# Designing a minibinder against a DUF433 protein

The target is a bacterial DUF433 domain-containing protein.

Target sequence: MQLEDYFDFLAPDDIRLKGTRVGIETILYDFIHRCRTPEAIAQSYPSLSLEQVYATILYYLHNQEAVSAYLADWMEWSHQRREEQRQNPPPQVLKLRQLKAEKAASQ

Starting binder sequence: GRELDKYEKLLLYYPVKFVFKMFQERGEEADPEAIFQDVKENYPDFKDVDEEILKNSVKKILKELLNQ

Predicted structure:
Amino acid sequence: MQLEDYFDFLAPDDIRLKGTRVGIETILYDFIHRCRTPEAIAQSYPSLSLEQVYATILYYLHNQEAVSAYLADWMEWSHQRREEQRQNPPPQVLKLRQLKAEKAASQ
Amino acid sequence: GRELDKYEKLLLYYPVKFVFKMFQERGEEADPEAIFQDVKENYPDFKDVDEEILKNSVKKILKELLNQ
């Protein structure tokens, strides 16, 4: 069994755990940037086994330059999506924020 | 940790829906834990809410979104 057999390489920017719809970025962000243990990650995501989490981490360690670039691209995409949403909030959000502020001022 | 007030319960829907849509855009599973972690990290208004209360509220909203 090869390490790559744990994954579906759908595109250069889309690598998923085989048999799931979970991208390796979900696991790796938790491990690298949230500093969560492999055990905690596996326990938190019911669709994942501990073996799949360790396989993803091992794949990262064997391919650090490429996987770090993959993760960085995903993080930049995520940042751009959040900035777009922050600049154009739904009108109901603006209304709810206004109502909350009015209630706080009246107390 | 603190509880969610009346307006925060209504407001929480919008971050949860946004993160859910980000997963959908990639064709990925919208795992409740992943959404909870994202909301806690990226929405400061909810940072000091009790984690179990926030997580349960996120799960409830996600269940509603999946049933639409």
């Amino acid at each position: 069994m090869q390490l790559e057999d744990y994954f579906d390489f759908l595109a250069p920017d889309d690598i998923r755990l085989k048999g799931t719809r979970v991208g390796i970025e979900t696991i790796l962000y938790d491990f690298i940037h949230r500093c969560r243990t492999p055990e905690a990650i596996a326990q938190s995501y019911p669709s994942l086994s501990l073996e799949q989490v360790y396989a993803t981490i091992l794949y990262y360690l064997h391919n650090q330059e490429a996987v770090s670039a993959y993760l960085a691209d995903w993080m930049e995409w995520s940042h751009q999506r959040r900035e777009e949403q922050r600049q154009n909030p739904p009108p109901q959000v603006l209304k709810l924020r206004q109502l909350k502020a009015e209630k706080a001022a009246s107390q | 940790g603190r509880e969610l007030d009346k307006y925060e319960k209504l407001l929480l829907y919008y971050p949860v829906k946004f993160v859910f849509k980000m997963f959908q855009e990639r064709g990925e599973e919208a795992d409740p834990e992943a959404i909870f972690q994202d909301v806690k990290e990226n929405y400061p208004d909810f940072k000091d809410v009790d984690e179990e209360i926030l997580k349960n509220s996120v799960k409830k909203i996600l269940k509603e979104l999946l049933n639409q």

Every structure and binding outcome here is computed rather than measured.

## The two helices and their arginine neighbours

Should F18→H, in the binder's first helix, be avoided? Yes, predicted binding drops sharply. F18 rests against target R81, R82 and Q85, whereas the histidine variant cannot be placed reliably on the target. Those side chains have polar tips but hydrocarbon stems, which may suit a phenyl ring better than a smaller, more polar one. The starting design remains the parent sequence, on which the next trial builds.

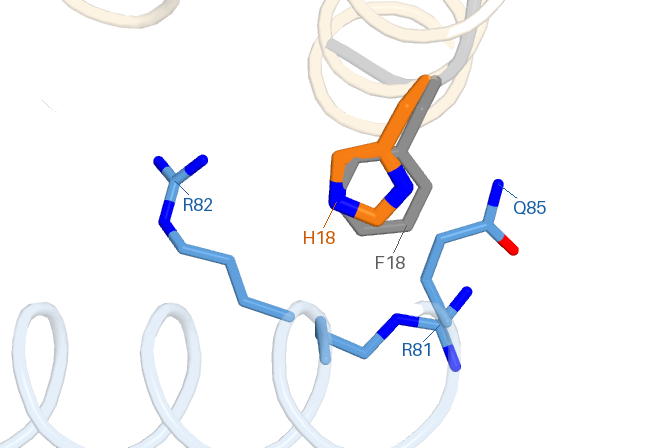
F18→H laid onto the parent pose, with the old side chain gray, the new one orange, and target R81, R82 and Q85 blue. Each close-up shows one of several predicted models, with close polar atoms joined by dashes; the discussion ignores those that don't recur across predictions.

If you tried E33→F in the second helix, what outcome would you anticipate? An improvement in predicted binding. E33 forms a salt bridge with target R36 and touches S44 and Y45. Phenylalanine gives up the charge pair but lies against all three, suggesting that covering this patch matters more than matching its charge. Other contacts shift too: binder E29 gains target V22 and S47, while binder A34 and E41 lose target Y45 and Y29, respectively. F33 joins the parent sequence.

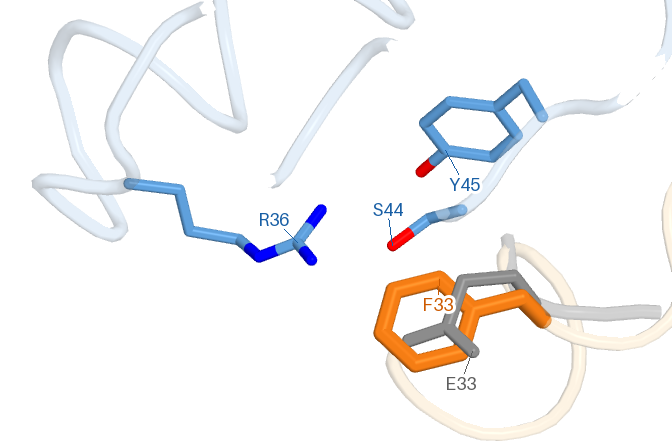
E33→F beside target R36, S44 and Y45.

True or false: with R26→K, at the end of the first helix, the design no longer binds as well as the parent sequence? False; it is predicted to bind about as well. Lysine keeps the salt bridge to target E25, the backbone hydrogen bond to R16 and the packing against W74 and W77. Only a hydrogen bond to the backbone of target D13 disappears, so a long, positive side chain seems sufficient. With no clear gain, R26 stays.

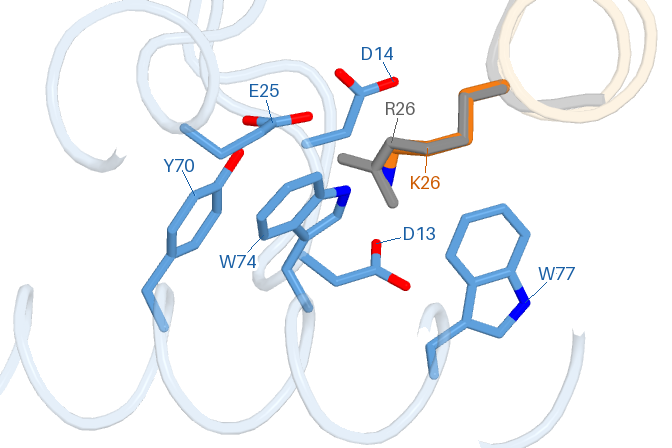
R26→K among target D13, E25, W74 and W77.

Does D38→Q, in the second helix, help, hurt or make no difference? It hurts predicted binding badly. D38 pairs with target R82, and with glutamine no dependable complex emerges. Glutamine can form hydrogen bonds, but it is longer and uncharged, so the lost salt bridge is a likely cause. D38 is retained.

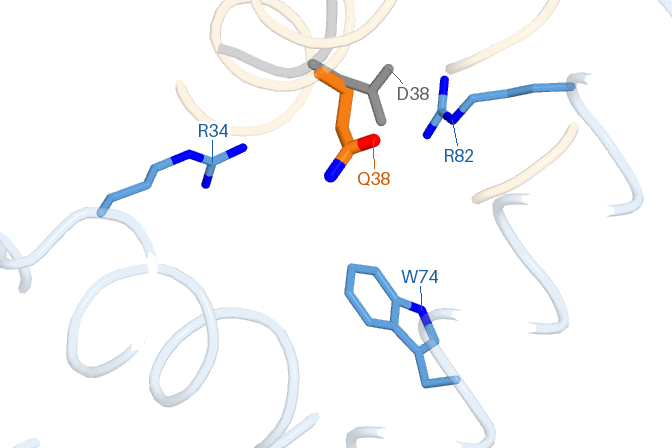
D38→Q laid onto the parent pose near target R34, W74 and R82.

What would you predict for complex formation with F18→Q? It is predicted to be disfavoured. Of the ring's target partners, R81, R82 and Q85, glutamine keeps only Q85, and binder Y14 also loses touch with target Q92. A polar amide probably covers the arginine stems poorly, so F18 remains.

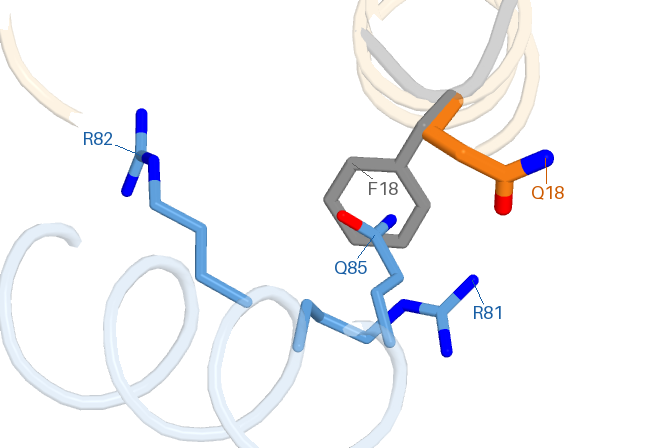
F18→Q beside target R81, R82 and Q85.

## The outer ends of the helices

True or false: relative to the parent sequence, Y7→H would favour binding? False; it is expected to disfavour binding strongly. Y7, early in the first helix, lies against target L99, K100 and K103, while the histidine variant finds no convincing position on the target. The leucine and the lysine stems offer a nonpolar surface that tyrosine's larger ring presumably covers better. Y7 is kept.

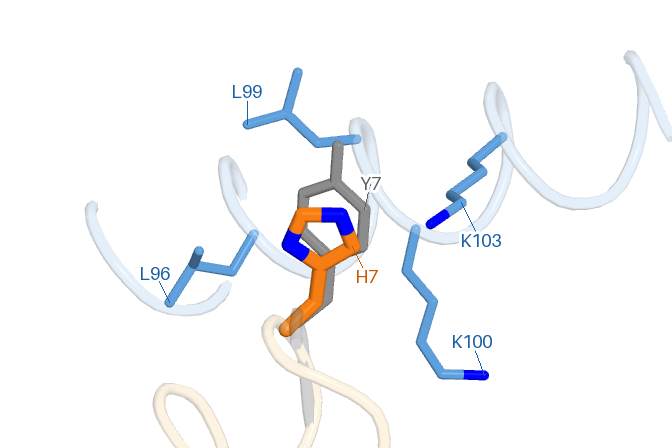
Y7→H laid onto the parent pose near target L96, L99, K100 and K103.

Should N42→D, at the end of the second helix, be avoided? No, it boosts predicted binding. Asparagine simply touches target R82, whereas aspartate forms salt bridges with both R82 and R86 and also packs against R86. The two side chains are nearly the same shape, so the gain plausibly comes from placing a negative charge between these arginines, although contacts elsewhere also rearrange. D42 is carried forward with F33.

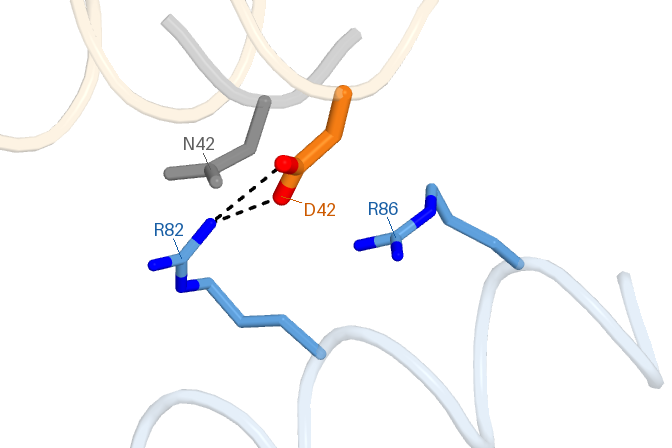
N42→D beside target R82 and R86.

## The connecting loop and the first helix

What would you anticipate from E28→A, in the loop between the helices? A steep decline in predicted binding. E28 sits near the like charges of target D14 and E25, so removing it might look helpful. However, its backbone hydrogen bond to target R21 is lost, and alanine only grazes R16 and R21. Neighbouring binder E29 also loses target V22, Y45 and S47. Since alanine has the same backbone atoms, the substitution may act by changing how the loop sits. E28 stays.

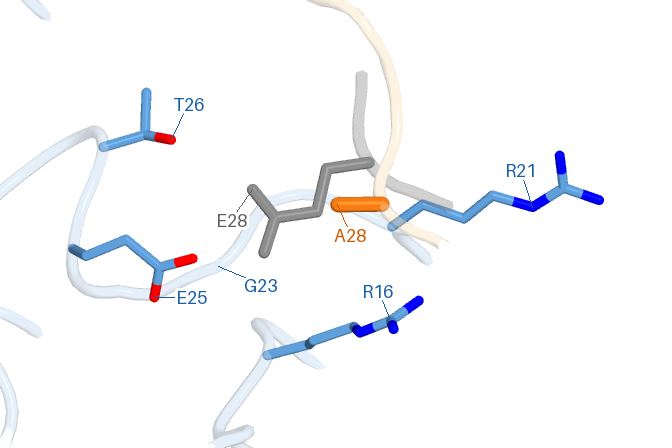
E28→A near target R16, R21, G23, E25 and T26.

True or false: with F18→L, the design no longer binds as well as the parent sequence? True, it is predicted to bind less well. Leucine still meets target R82 and Q85 but misses R81. Taken with histidine and glutamine, this suggests that the site needs a side chain both broad and nonpolar. F18 is retained.

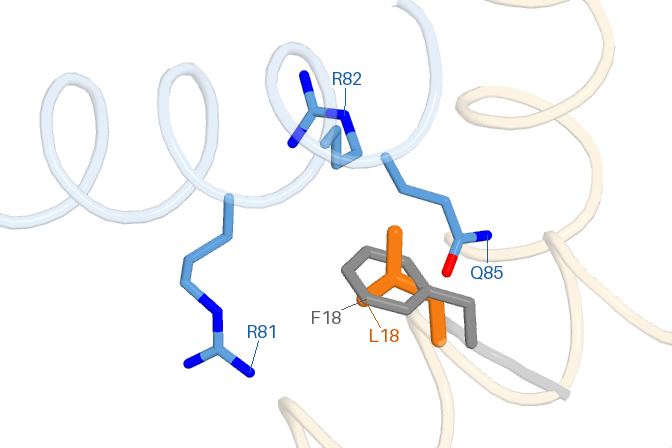
F18→L beside target R81, R82 and Q85.

How would you rate E25→A in the binder's first helix: helpful, harmful or neutral? Very harmful, by prediction. Binder E25 forms a salt bridge with target R81, and the alanine variant has no trustworthy bound arrangement. Alanine lacks both the reach and the charge to pair with arginine, which probably accounts for the loss. The glutamate stays.

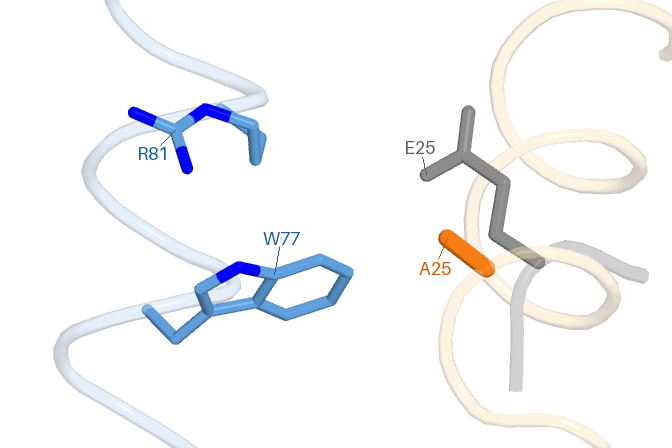
Binder E25→A near target W77 and R81.

How would E8→Y, early in the first helix, affect complex formation? The complex is predicted to be less favourable. E8 lies along target K100 and pairs with its charge. Tyrosine merely brushes target V93, and the binder adopts a different pose. The salt bridge may help hold this helix in register, and the parent sequence keeps E8.

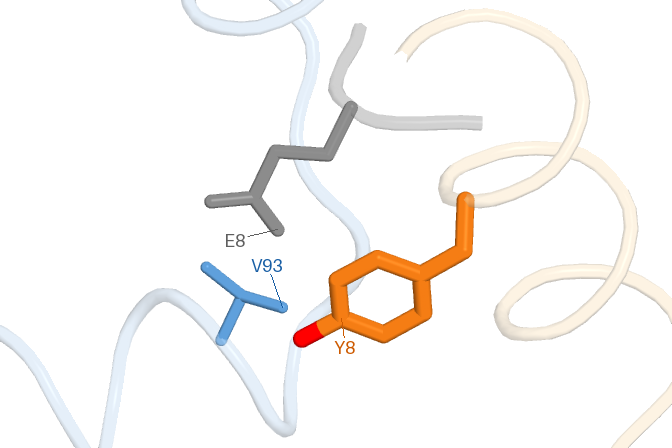
E8→Y near target V93, with the old binder laid onto the new pose.

True or false: relative to the parent sequence, D31→L in the connecting loop would favour binding? True, according to the prediction. D31 touches target Y45 and hydrogen bonds to it, but sits near the negative charge of target D30. Leucine nestles against target V22 and Y45, while binder F33 regains target S44 and Y45 and binder A34 regains Y45. Relief of repulsion and added nonpolar packing could both contribute. L31 enters the parent sequence.

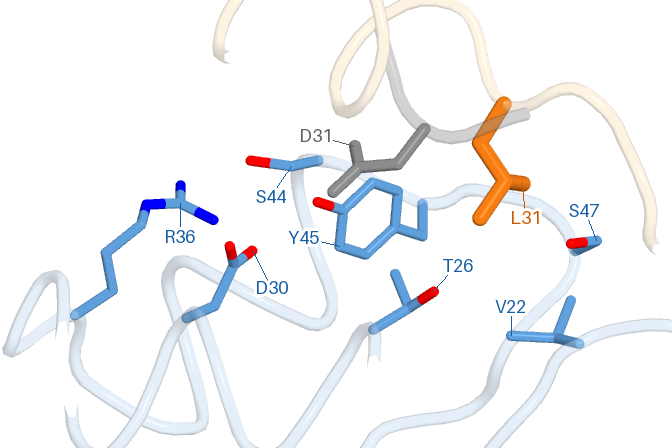
D31→L among target V22, D30, S44 and Y45.

## The flanking loops and the helix faces

Should D45→G, in the loop after the second helix, be avoided? Yes, modelled binding falls a long way. Binder D45 forms a salt bridge with target R97, and the glycine variant cannot be positioned with any certainty. Glycine both removes the charge and loosens the backbone, and this trial cannot separate the two effects. D45 remains.

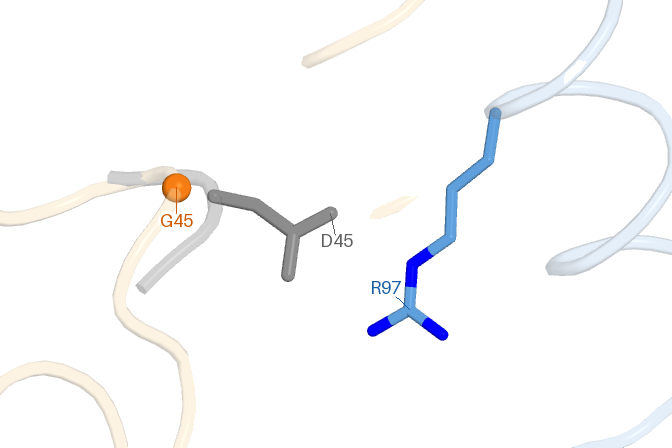
D45→G laid onto the parent pose near target R97.

If you tried M22→I in the first helix, what would you expect? A decline in predicted binding. Methionine reaches target W77, S78, R81 and R82, whereas isoleucine meets only W77. Both are hydrophobic, so shape is the likely difference: a flexible, unbranched chain can extend where a shorter, branched one cannot. M22 is kept.

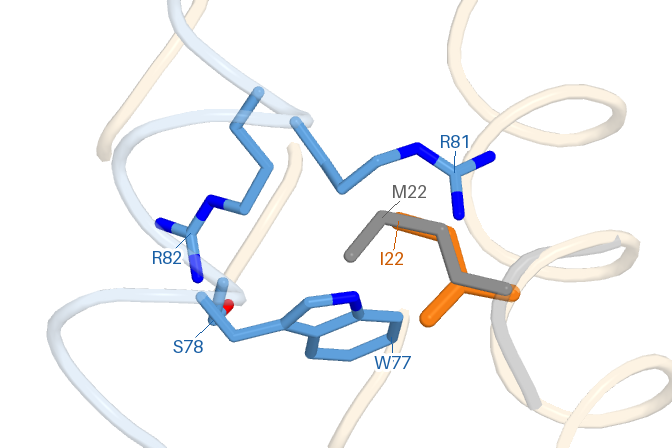
M22→I among target W77, S78, R81 and R82.

True or false: with Q37→M in the second helix, the design binds less well than the parent sequence? True, and the predicted loss is large. Q37 hydrogen bonds to target D30 and Y45 and leans on R34. Methionine instead meets target Y29 and M75, with a backbone hydrogen bond to R82, while binder E28 loses its bond to target R21. These different partners suggest that the binder shifts without the amide to locate it. Q37 stays.

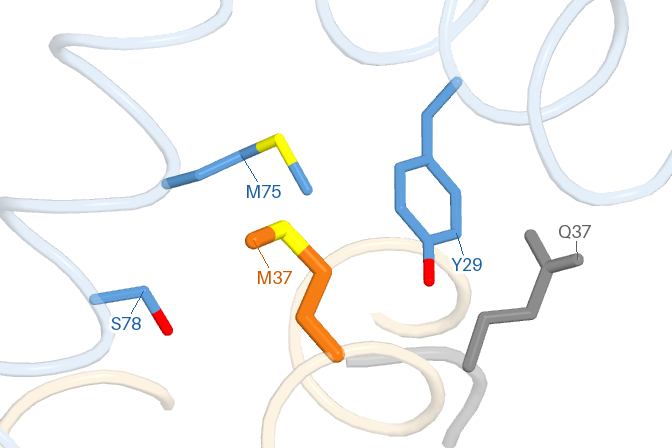
Q37→M near target Y29, M75 and S78, with the old binder laid onto the new pose.

Is D5→L, just before the first helix, helpful, harmful or neutral? Roughly neutral for predicted binding. D5 pairs with target K100, while leucine finds no lasting partner, and binder E8 stops packing against that lysine. Binder D45 picks up a salt bridge to K100, however, which may compensate. The parent sequence keeps D5.

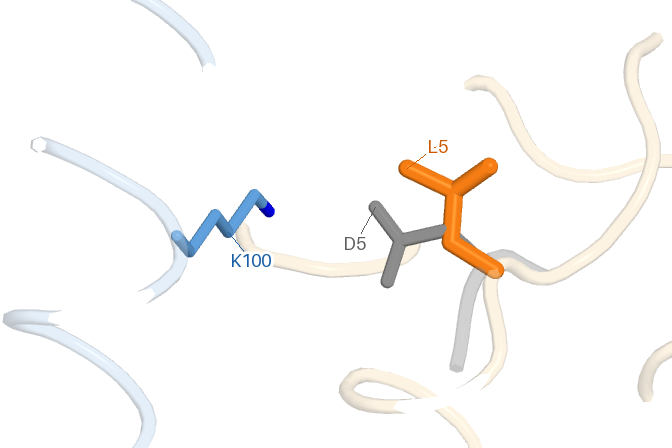
D5→L near target K100.

What would you predict for complex formation with A34→W, in the second helix? It is predicted to be strongly disfavoured. A34 tucks its methyl group against target Y45, and the tryptophan variant yields no well-defined complex. There is probably too little room for so large a ring, and A34 is retained.

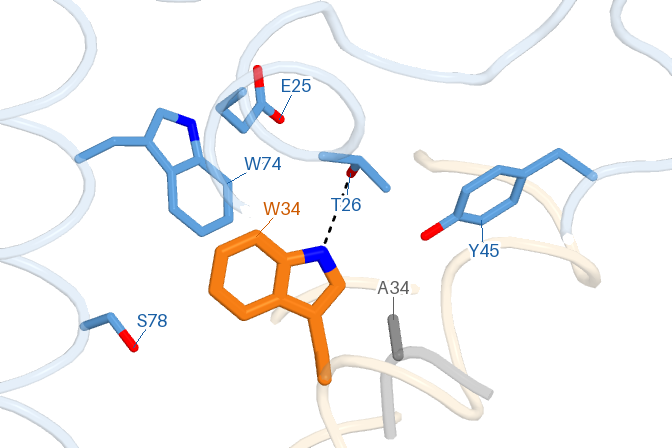
A34→W laid onto the parent pose near target E25, T26, Y45, W74 and S78.

## The whole interface

The best design combines E33→F, N42→D and D31→L. It is predicted to bind far better than the starting design, and its interface is modelled with confidence.

Final binder sequence: GRELDKYEKLLLYYPVKFVFKMFQERGEEALPFAIFQDVKEDYPDFKDVDEEILKNSVKKILKELLNQ

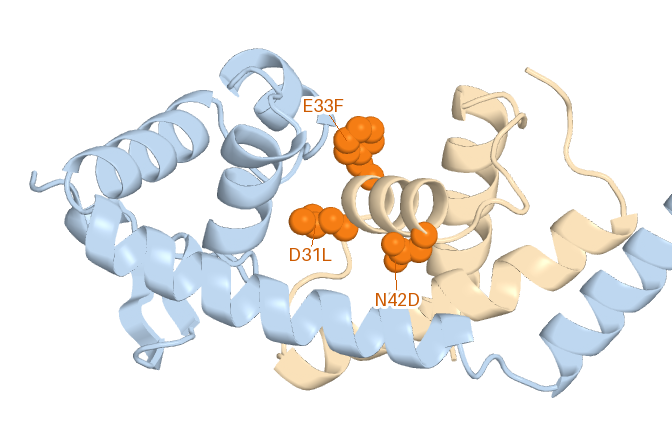
The final complex, with the target pale blue, the binder pale orange, and the substituted side chains L31, F33 and D42 as orange spheres.

The predictions favour a binder that meets the target's basic residues with acidic ones: binder E8 for target K100, E25 for R81, D38 for R34 and R82, D42 for R82 and R86, and D45 for R97. They also favour covering the stems of those basic side chains, with large aromatic rings at binder positions 7 and 18 and a flexible methionine at 22.

Around target V22 and Y45, the preference turns nonpolar, with leucine at binder position 31, phenylalanine at 33 and a small alanine at 34. Nearby, binder Q37 supplies hydrogen bonds and E28 appears to support the loop. Binder position 26 accepts arginine or lysine, and position 5 can do without its charge.

The substitutions to avoid, by these predictions, are those that neutralize the other paired acids just named, trim E28, put smaller or more polar side chains at 7 or 18, introduce branching at 22, add bulk at 34 or remove the amide at 37.